The target was a nitrate reductase component from Symbiobacterium, possibly a single domain of the full protein. Its binding site consisted mostly of beta strands and neighbouring loops, with hydrophobic side chains lying among charged and polar ones. The binder was a nanobody of 121 residues, numbered here sequentially along the chain, not by an antibody scheme. All structures and outcomes were computed, and none was measured by experiment.

Target sequence: MVISGLVFQCDPARVEAVAARLAGVPGLSDITPGGRPGYLVGVLESPGTEASVRTLDHLRAIPGVYSVLPAYIQSVEEDRT

Starting nanobody: QVQLQESGGGLEQPGGSLRLSCATSGVTSSLNLIGWYRQAPGKQRELVATFASTGTTNYADFVEGRFTISRDNAKNTVYLQMNGLRPEDTAVYYCHAFSFNPDTLTLARYWGQGTQVTVSS

In the starting model, the binder's CDR3 paired backbone to backbone with the target strand from Tyr72 to Val76, while CDR1 lay against the target's Asp30 and Thr32. Each candidate was made from the best design so far, called the reference, and compared with it. Mutations always refer to the binder.

The candidate with H96K and D103Y, both in CDR3, was predicted to bind worse. His96 had hydrogen-bonded to the target's Asp30, and Asp103 had formed a salt bridge with its Arg36. Lysine offered a charge complementary to Asp30 but a different reach, while tyrosine removed the charge facing Arg36. The complex could not be modelled reliably, and neither mutation could be singled out.

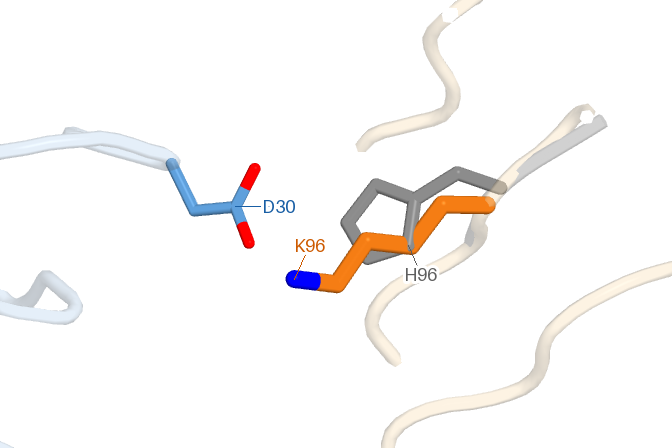
H96K near Asp30, with the variant laid onto the earlier pose, the old side chain gray, the new one orange and target residues blue. Here and below, any dashes link polar atoms that lie close in one sampled model; a bond that most other predictions lack is treated as absent in the text.

Given L105F in CDR3, predicted binding rose. Leu105 had touched the target through a backbone hydrogen bond to Tyr72, whereas phenylalanine packed against the target's Val7 and Ala71. The larger ring probably covered a hydrophobic patch that leucine had left unused. Elsewhere, the binder's Ala108 met the target's Gln74, and the salt bridge from Asp103 to Arg36 disappeared. This candidate became the reference.

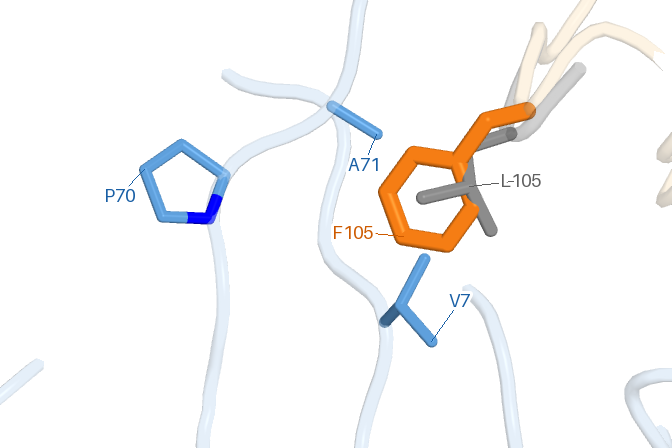
L105F beside the target's Val7, Pro70 and Ala71.

Pairing L33H in CDR1 with L107M in CDR3 gave a far worse prediction than the reference. Leu33 had only grazed the target's Asp30 to Thr32. Leu107 had rested on the target's Gly5, Val41, Ala71 and Ile73, with its backbone bonded to Tyr72 and Gln74. No trustworthy pose emerged. A longer, more flexible methionine may have fitted that surface poorly, but the polar histidine could also have been responsible.

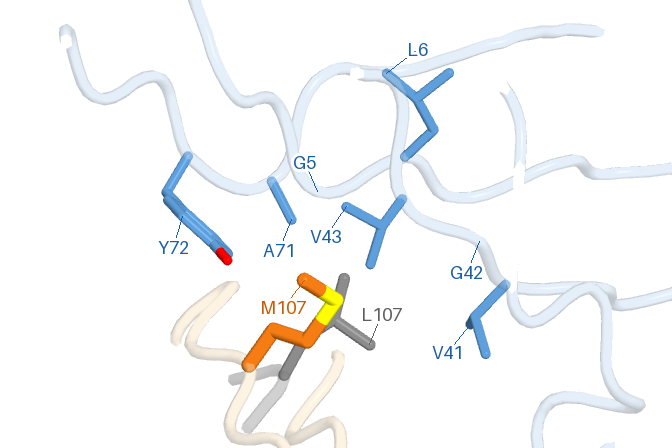
L107M among target residues including Gly5, Val41, Val43 and Ala71.

With P102W and A108S in CDR3, predicted affinity was higher. Pro102 had made no lasting contact in the reference. Tryptophan packed against the target's Gly34, Arg36 and Tyr39 and hydrogen-bonded to the Gly34 backbone, a good use of a broad ring that carries an NH donor. Ser108 kept alanine's packing on the target's Gln74 and added a hydrogen bond to it. The binder's Thr106 also reached Gln74, while its Phe100 left Gly34. Either mutation could have helped, and both were carried forward.

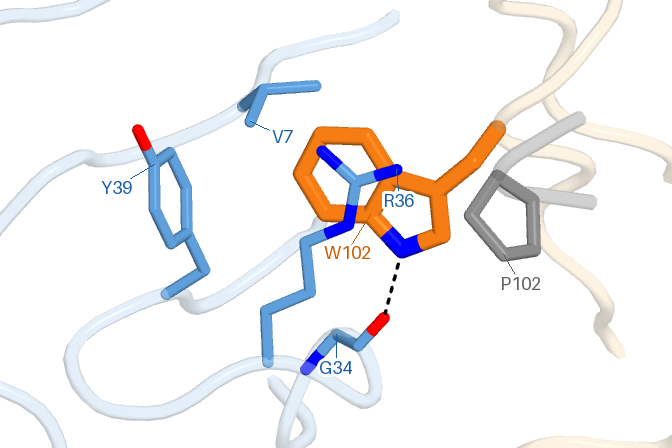
P102W with the target's Val7, Gly34, Arg36 and Tyr39.

Relative to this new reference, modelled binding deteriorated with S108D. Aspartate still hydrogen-bonded to the target's Gln74 but no longer packed on it. The binder's His96 also lost packing on Asp30, and its Phe98 on Gly42 and Val43, although Leu33 gained contact with Asp30. A carboxylate is costly to strip of water, and a neutral glutamine may have offered too little in return.

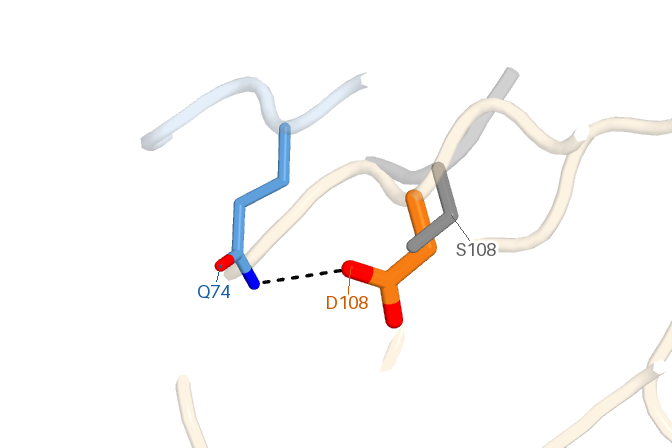
S108D next to the target's Gln74.

The L33I variant, altered in CDR1, was expected to bind worse. Leucine had packed on the target's Thr32, and isoleucine touched both Thr32 and Asp30, so the contacts did not explain the decline. Branching closer to the backbone may have suited the loop less well.

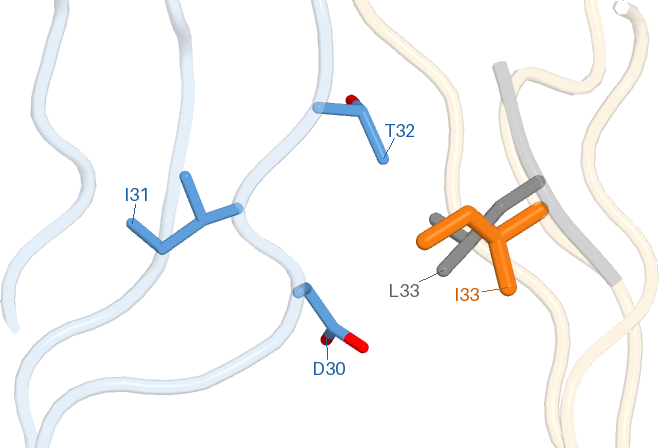
L33I alongside the target's Asp30, Ile31 and Thr32.

Predicted binding stayed about level given F105Y. In the reference model, Phe105 covered the target's Val7, Leu69, Pro70 and Ala71 and had a backbone hydrogen bond to Tyr72. Tyrosine kept that bond and the packing on Val7 and Ala71, but lost Leu69 and Pro70, and its hydroxyl found no partner. The patch seemed to accept either aromatic ring, and phenylalanine stayed.

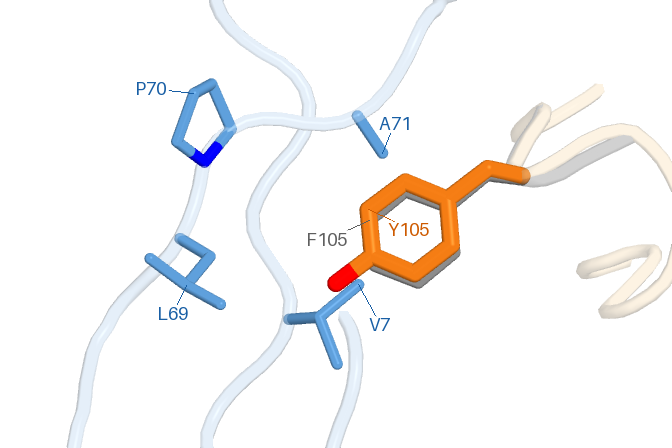
F105Y by the target's Val7, Leu69, Pro70 and Ala71.

Combining N32S in CDR1 with R109Y in CDR3 came out far worse in the prediction. Asn32 had packed on the target's Thr32 and hydrogen-bonded to the backbone of Pro33. Arg109 had lain on the target's Val43, formed a salt bridge with Glu45 and paired its backbone with Gln74 and Val76. Serine was shorter than asparagine, and tyrosine could not supply arginine's charge. The model settled on no dependable pose.

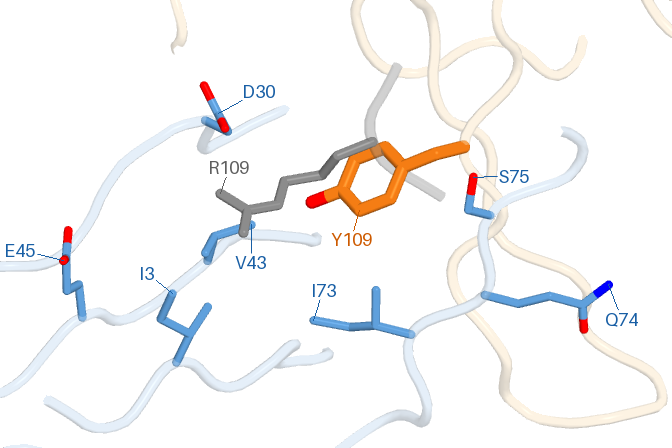
R109Y among target residues including Asp30, Val43, Glu45 and Ile73.

For N32Q together with F100Q, computed affinity was far lower than the reference's. The first lengthened the side chain that had bonded to the target's Pro33 backbone. The second put a polar amide in place of a CDR3 ring that had covered the target's Val7 and Val41. Either a misplaced hydrogen-bonding group or lost hydrophobic packing was plausible, but the pose was too uncertain to inspect.

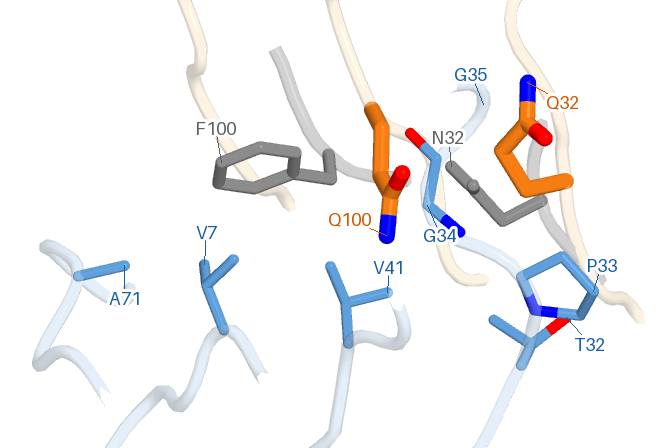
F100Q and N32Q laid onto the earlier pose, near the target's Val7, Thr32, Pro33 and Val41.

With N32S alone, predicted binding deteriorated sharply. Ser32 still packed on the target's Thr32 and bonded to it through its own backbone, but the hydrogen bond to the Pro33 backbone was gone. Asparagine's reach therefore seemed important, in keeping with the poor results of both pairs that had replaced it. This mutation might have sufficed to spoil the earlier pairing with R109Y, which left the tyrosine's own effect unknown.

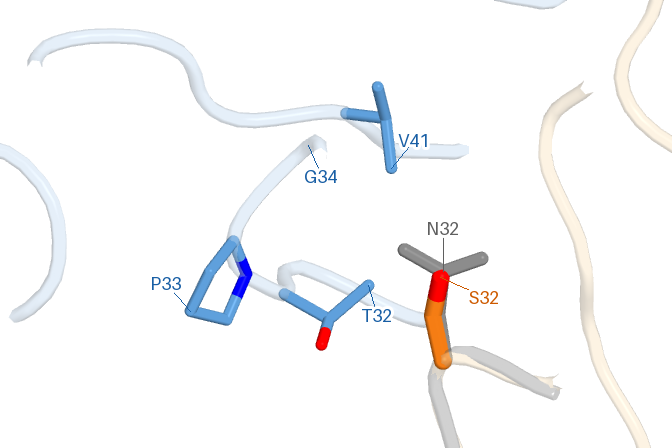
N32S with the target's Thr32, Pro33, Gly34 and Val41.

The variant carrying F100M and R109E was predicted to bind far worse. Methionine kept position 100 hydrophobic but gave up the flat ring lying on the target's Val7 and Val41. Glutamate reversed the charge that had paired with the target's Glu45, in a region that also held Asp30. Repulsion was a reasonable suspicion, though the two mutations were not separated and no credible pose was found.

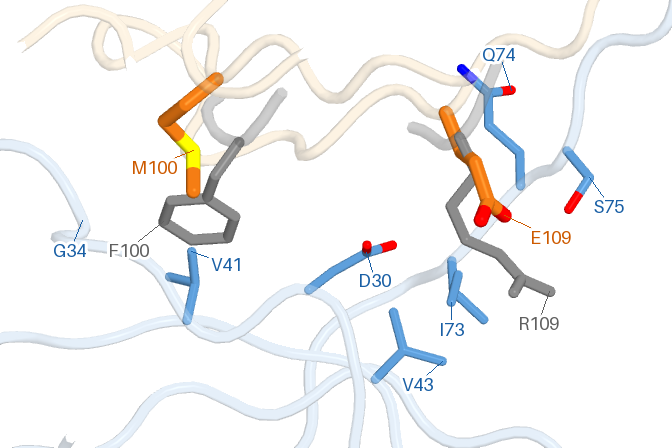
R109E and F100M laid onto the earlier pose, near target residues including Asp30, Val41, Val43 and Ile73.

Given T56R in CDR2 and W102F in CDR3, modelled binding dropped. Thr56 had made no steady contact, and arginine only brushed the target's Ala19. Phe102 still packed on the target's Gly34, Arg36 and Tyr39 and added Gly35, but it had no NH to donate to the Gly34 backbone. Losing that bond may have mattered, although a cost from the arginine could not be excluded.

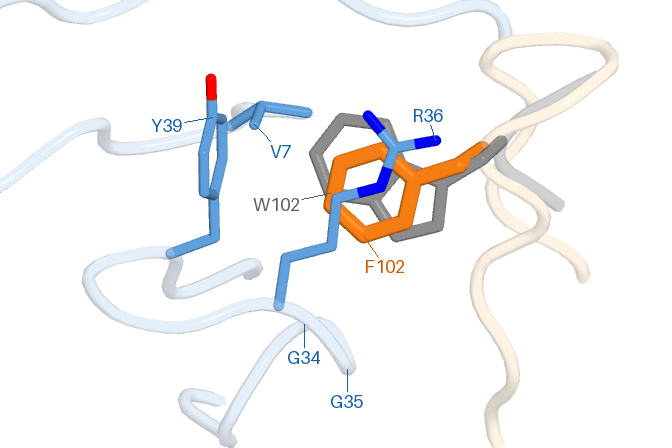
W102F beside the target's Gly34, Gly35, Arg36 and Tyr39.

The CDR3 pair R109L and Y110I was computed to be worse than the reference. Leu109 preserved the backbone pairing and packed on the target's Val43 and Ile73, but could form no salt bridge with Glu45. Ile110 scarcely reached the target's Val76, on which tyrosine had rested. The binder's His96 and Phe98 lost some packing too. Hydrophobic side chains and intact strand pairing apparently did not make up for these losses.

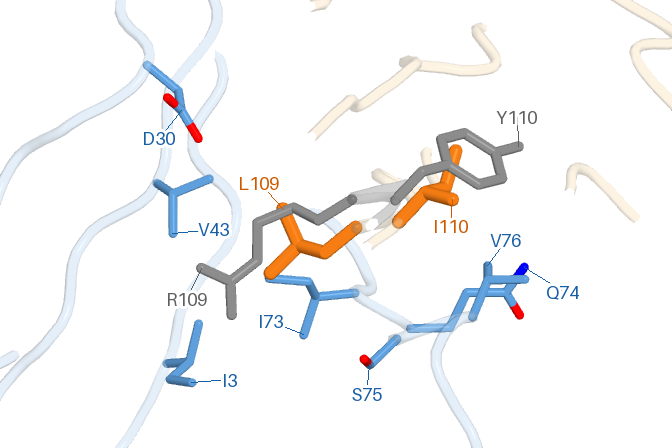
R109L and Y110I near target residues including Val43, Ile73, Gln74 and Val76.

With I34V in CDR1 and F98L in CDR3, expected affinity was higher. Neither residue at position 34 made steady contact with the target. Phe98 had packed on the target's Asp30, Thr32 and Val41 to Val43, a surface that leucine touched only lightly. The binder's Leu33 gained packing on Asp30, while its Leu107 lost Gly5 and Ala71. These contacts did not explain the gain, though smaller side chains may have eased crowding. Both mutations entered the reference.

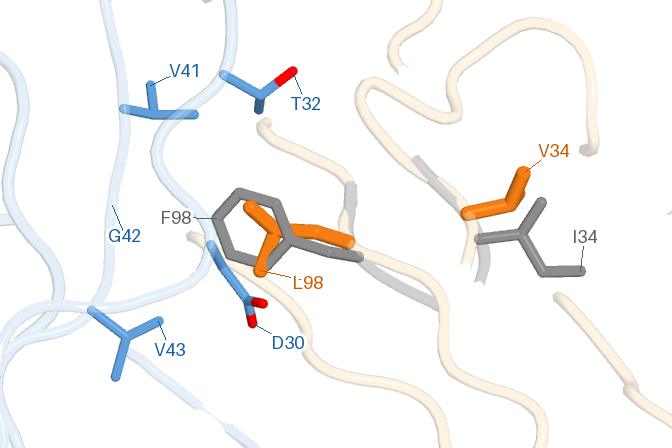
F98L and I34V, with the target's Asp30, Thr32, Val41, Gly42 and Val43.

Predicted binding persisted essentially unchanged with D103G. The binder's Asp103 no longer had a steady target partner, and glycine found none either. A backbone hydrogen bond between the binder's Trp111 and the target's Glu78 was lost without evident cost. The starting salt bridge had already lapsed, which probably left little to lose at position 103. The reference kept its aspartate.

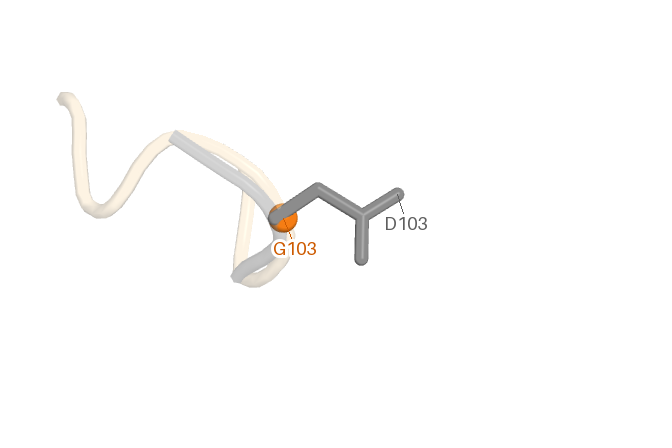
D103G, with no target residue close enough to be drawn.

The L107H variant was predicted to bind far worse. Leu107 had packed on the target's Val41 while its backbone paired with Tyr72 and Gln74, and with histidine the complex could not be placed with confidence. A rigid, polar ring probably suited this hydrophobic spot badly. Together with the earlier methionine-containing pair, this suggested that leucine fitted particularly well.

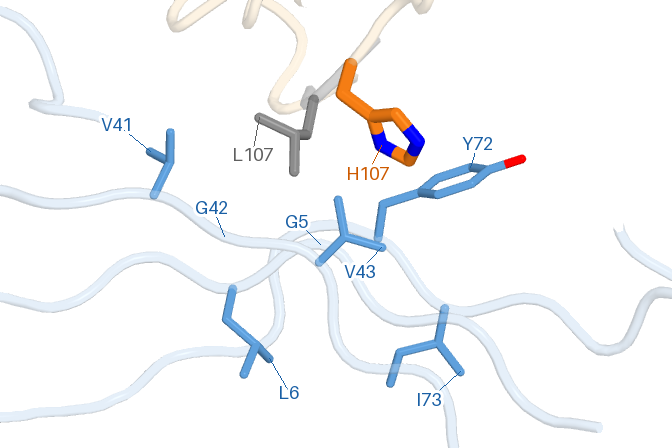
L107H among target residues including Gly5, Val41, Val43 and Ile73.

Given T28I in CDR1, computed binding rose. Neither threonine nor isoleucine made lasting contact with the target, so the interface offered no explanation. An indirect effect on the shape of the loop was possible. This candidate became the reference.

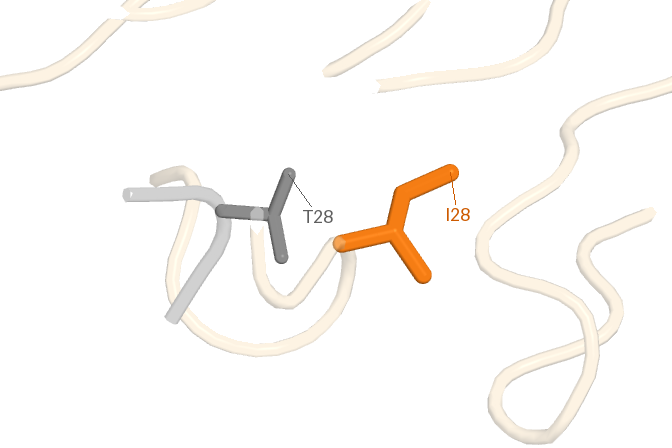
T28I, with the old binder laid onto the new pose and no target residue close enough to be drawn.

Against that reference, H96N gave a far worse prediction. Histidine had both packed on and hydrogen-bonded to the target's Asp30, whereas asparagine made no steady contact. The binder's Arg109 gained a salt bridge to Asp30, which evidently did not compensate. Since the lysine-containing pair had also fared poorly, histidine's particular shape and reach seemed to matter more than simply having a hydrogen-bond donor.

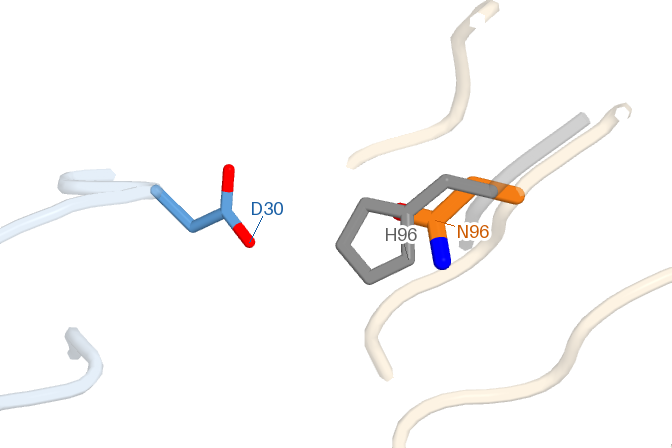
H96N near the target's Asp30.

For S53E in CDR2 with S108E in CDR3, predicted affinity was far lower. Ser53 had made no steady contact, and Glu53 merely skimmed the target's Pro33. Glu108 lost serine's hydrogen bond and hardly touched the target's Gln74. New contacts from the binder's Leu107 to Ile73 and Arg109 to Asp30 did not rescue the candidate. The result echoed S108D in suggesting that an acid was unwelcome at position 108, although Glu53 may have contributed.

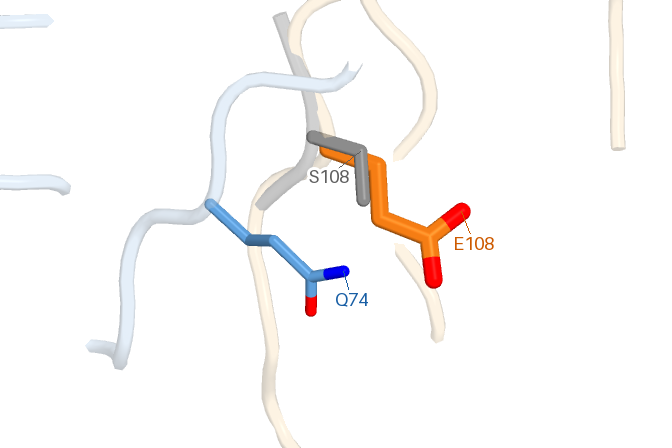
S108E next to the target's Gln74.

The best design overall carried T28I, I34V, F98L, P102W, L105F and A108S. It was predicted to bind far better than the starting nanobody, and its interface was modelled with confidence.

Final nanobody: QVQLQESGGGLEQPGGSLRLSCATSGVISSLNLVGWYRQAPGKQRELVATFASTGTTNYADFVEGRFTISRDNAKNTVYLQMNGLRPEDTAVYYCHALSFNWDTFTLSRYWGQGTQVTVSS

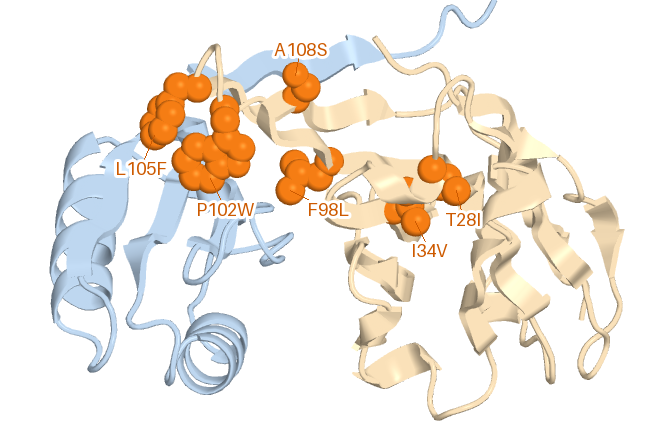
The whole final complex, with the target pale blue, the binder pale orange and side chains that differ from the start as orange spheres.

The predictions favored a binder that paired its backbone with the target's Tyr72 to Glu78 strand, through positions 105, 107, 109 and 111, and covered the hydrophobic surface beside it. That meant leucine at 107 over the target's Val41 and an aromatic ring at 105 over Val7 and Ala71. Phenylalanine at 100, tryptophan at 102 against the Gly34 to Tyr39 stretch, and arginine at 109 facing Glu45 also appeared suitable, though they were tested only in paired mutations. Leucine served at 98, a choice likewise made as part of a pair.

Among polar contacts, the predictions favored asparagine at 32 for the target's Pro33 backbone, histidine at 96 for Asp30, and a small, neutral serine at 108 for Gln74. They argued against serine at 32, isoleucine at 33, asparagine at 96, histidine at 107 and acids at 108, and more tentatively against giving up the positive charge at 109. Position 103 tolerated glycine, while isoleucine at 28 was favored for reasons the contacts did not reveal.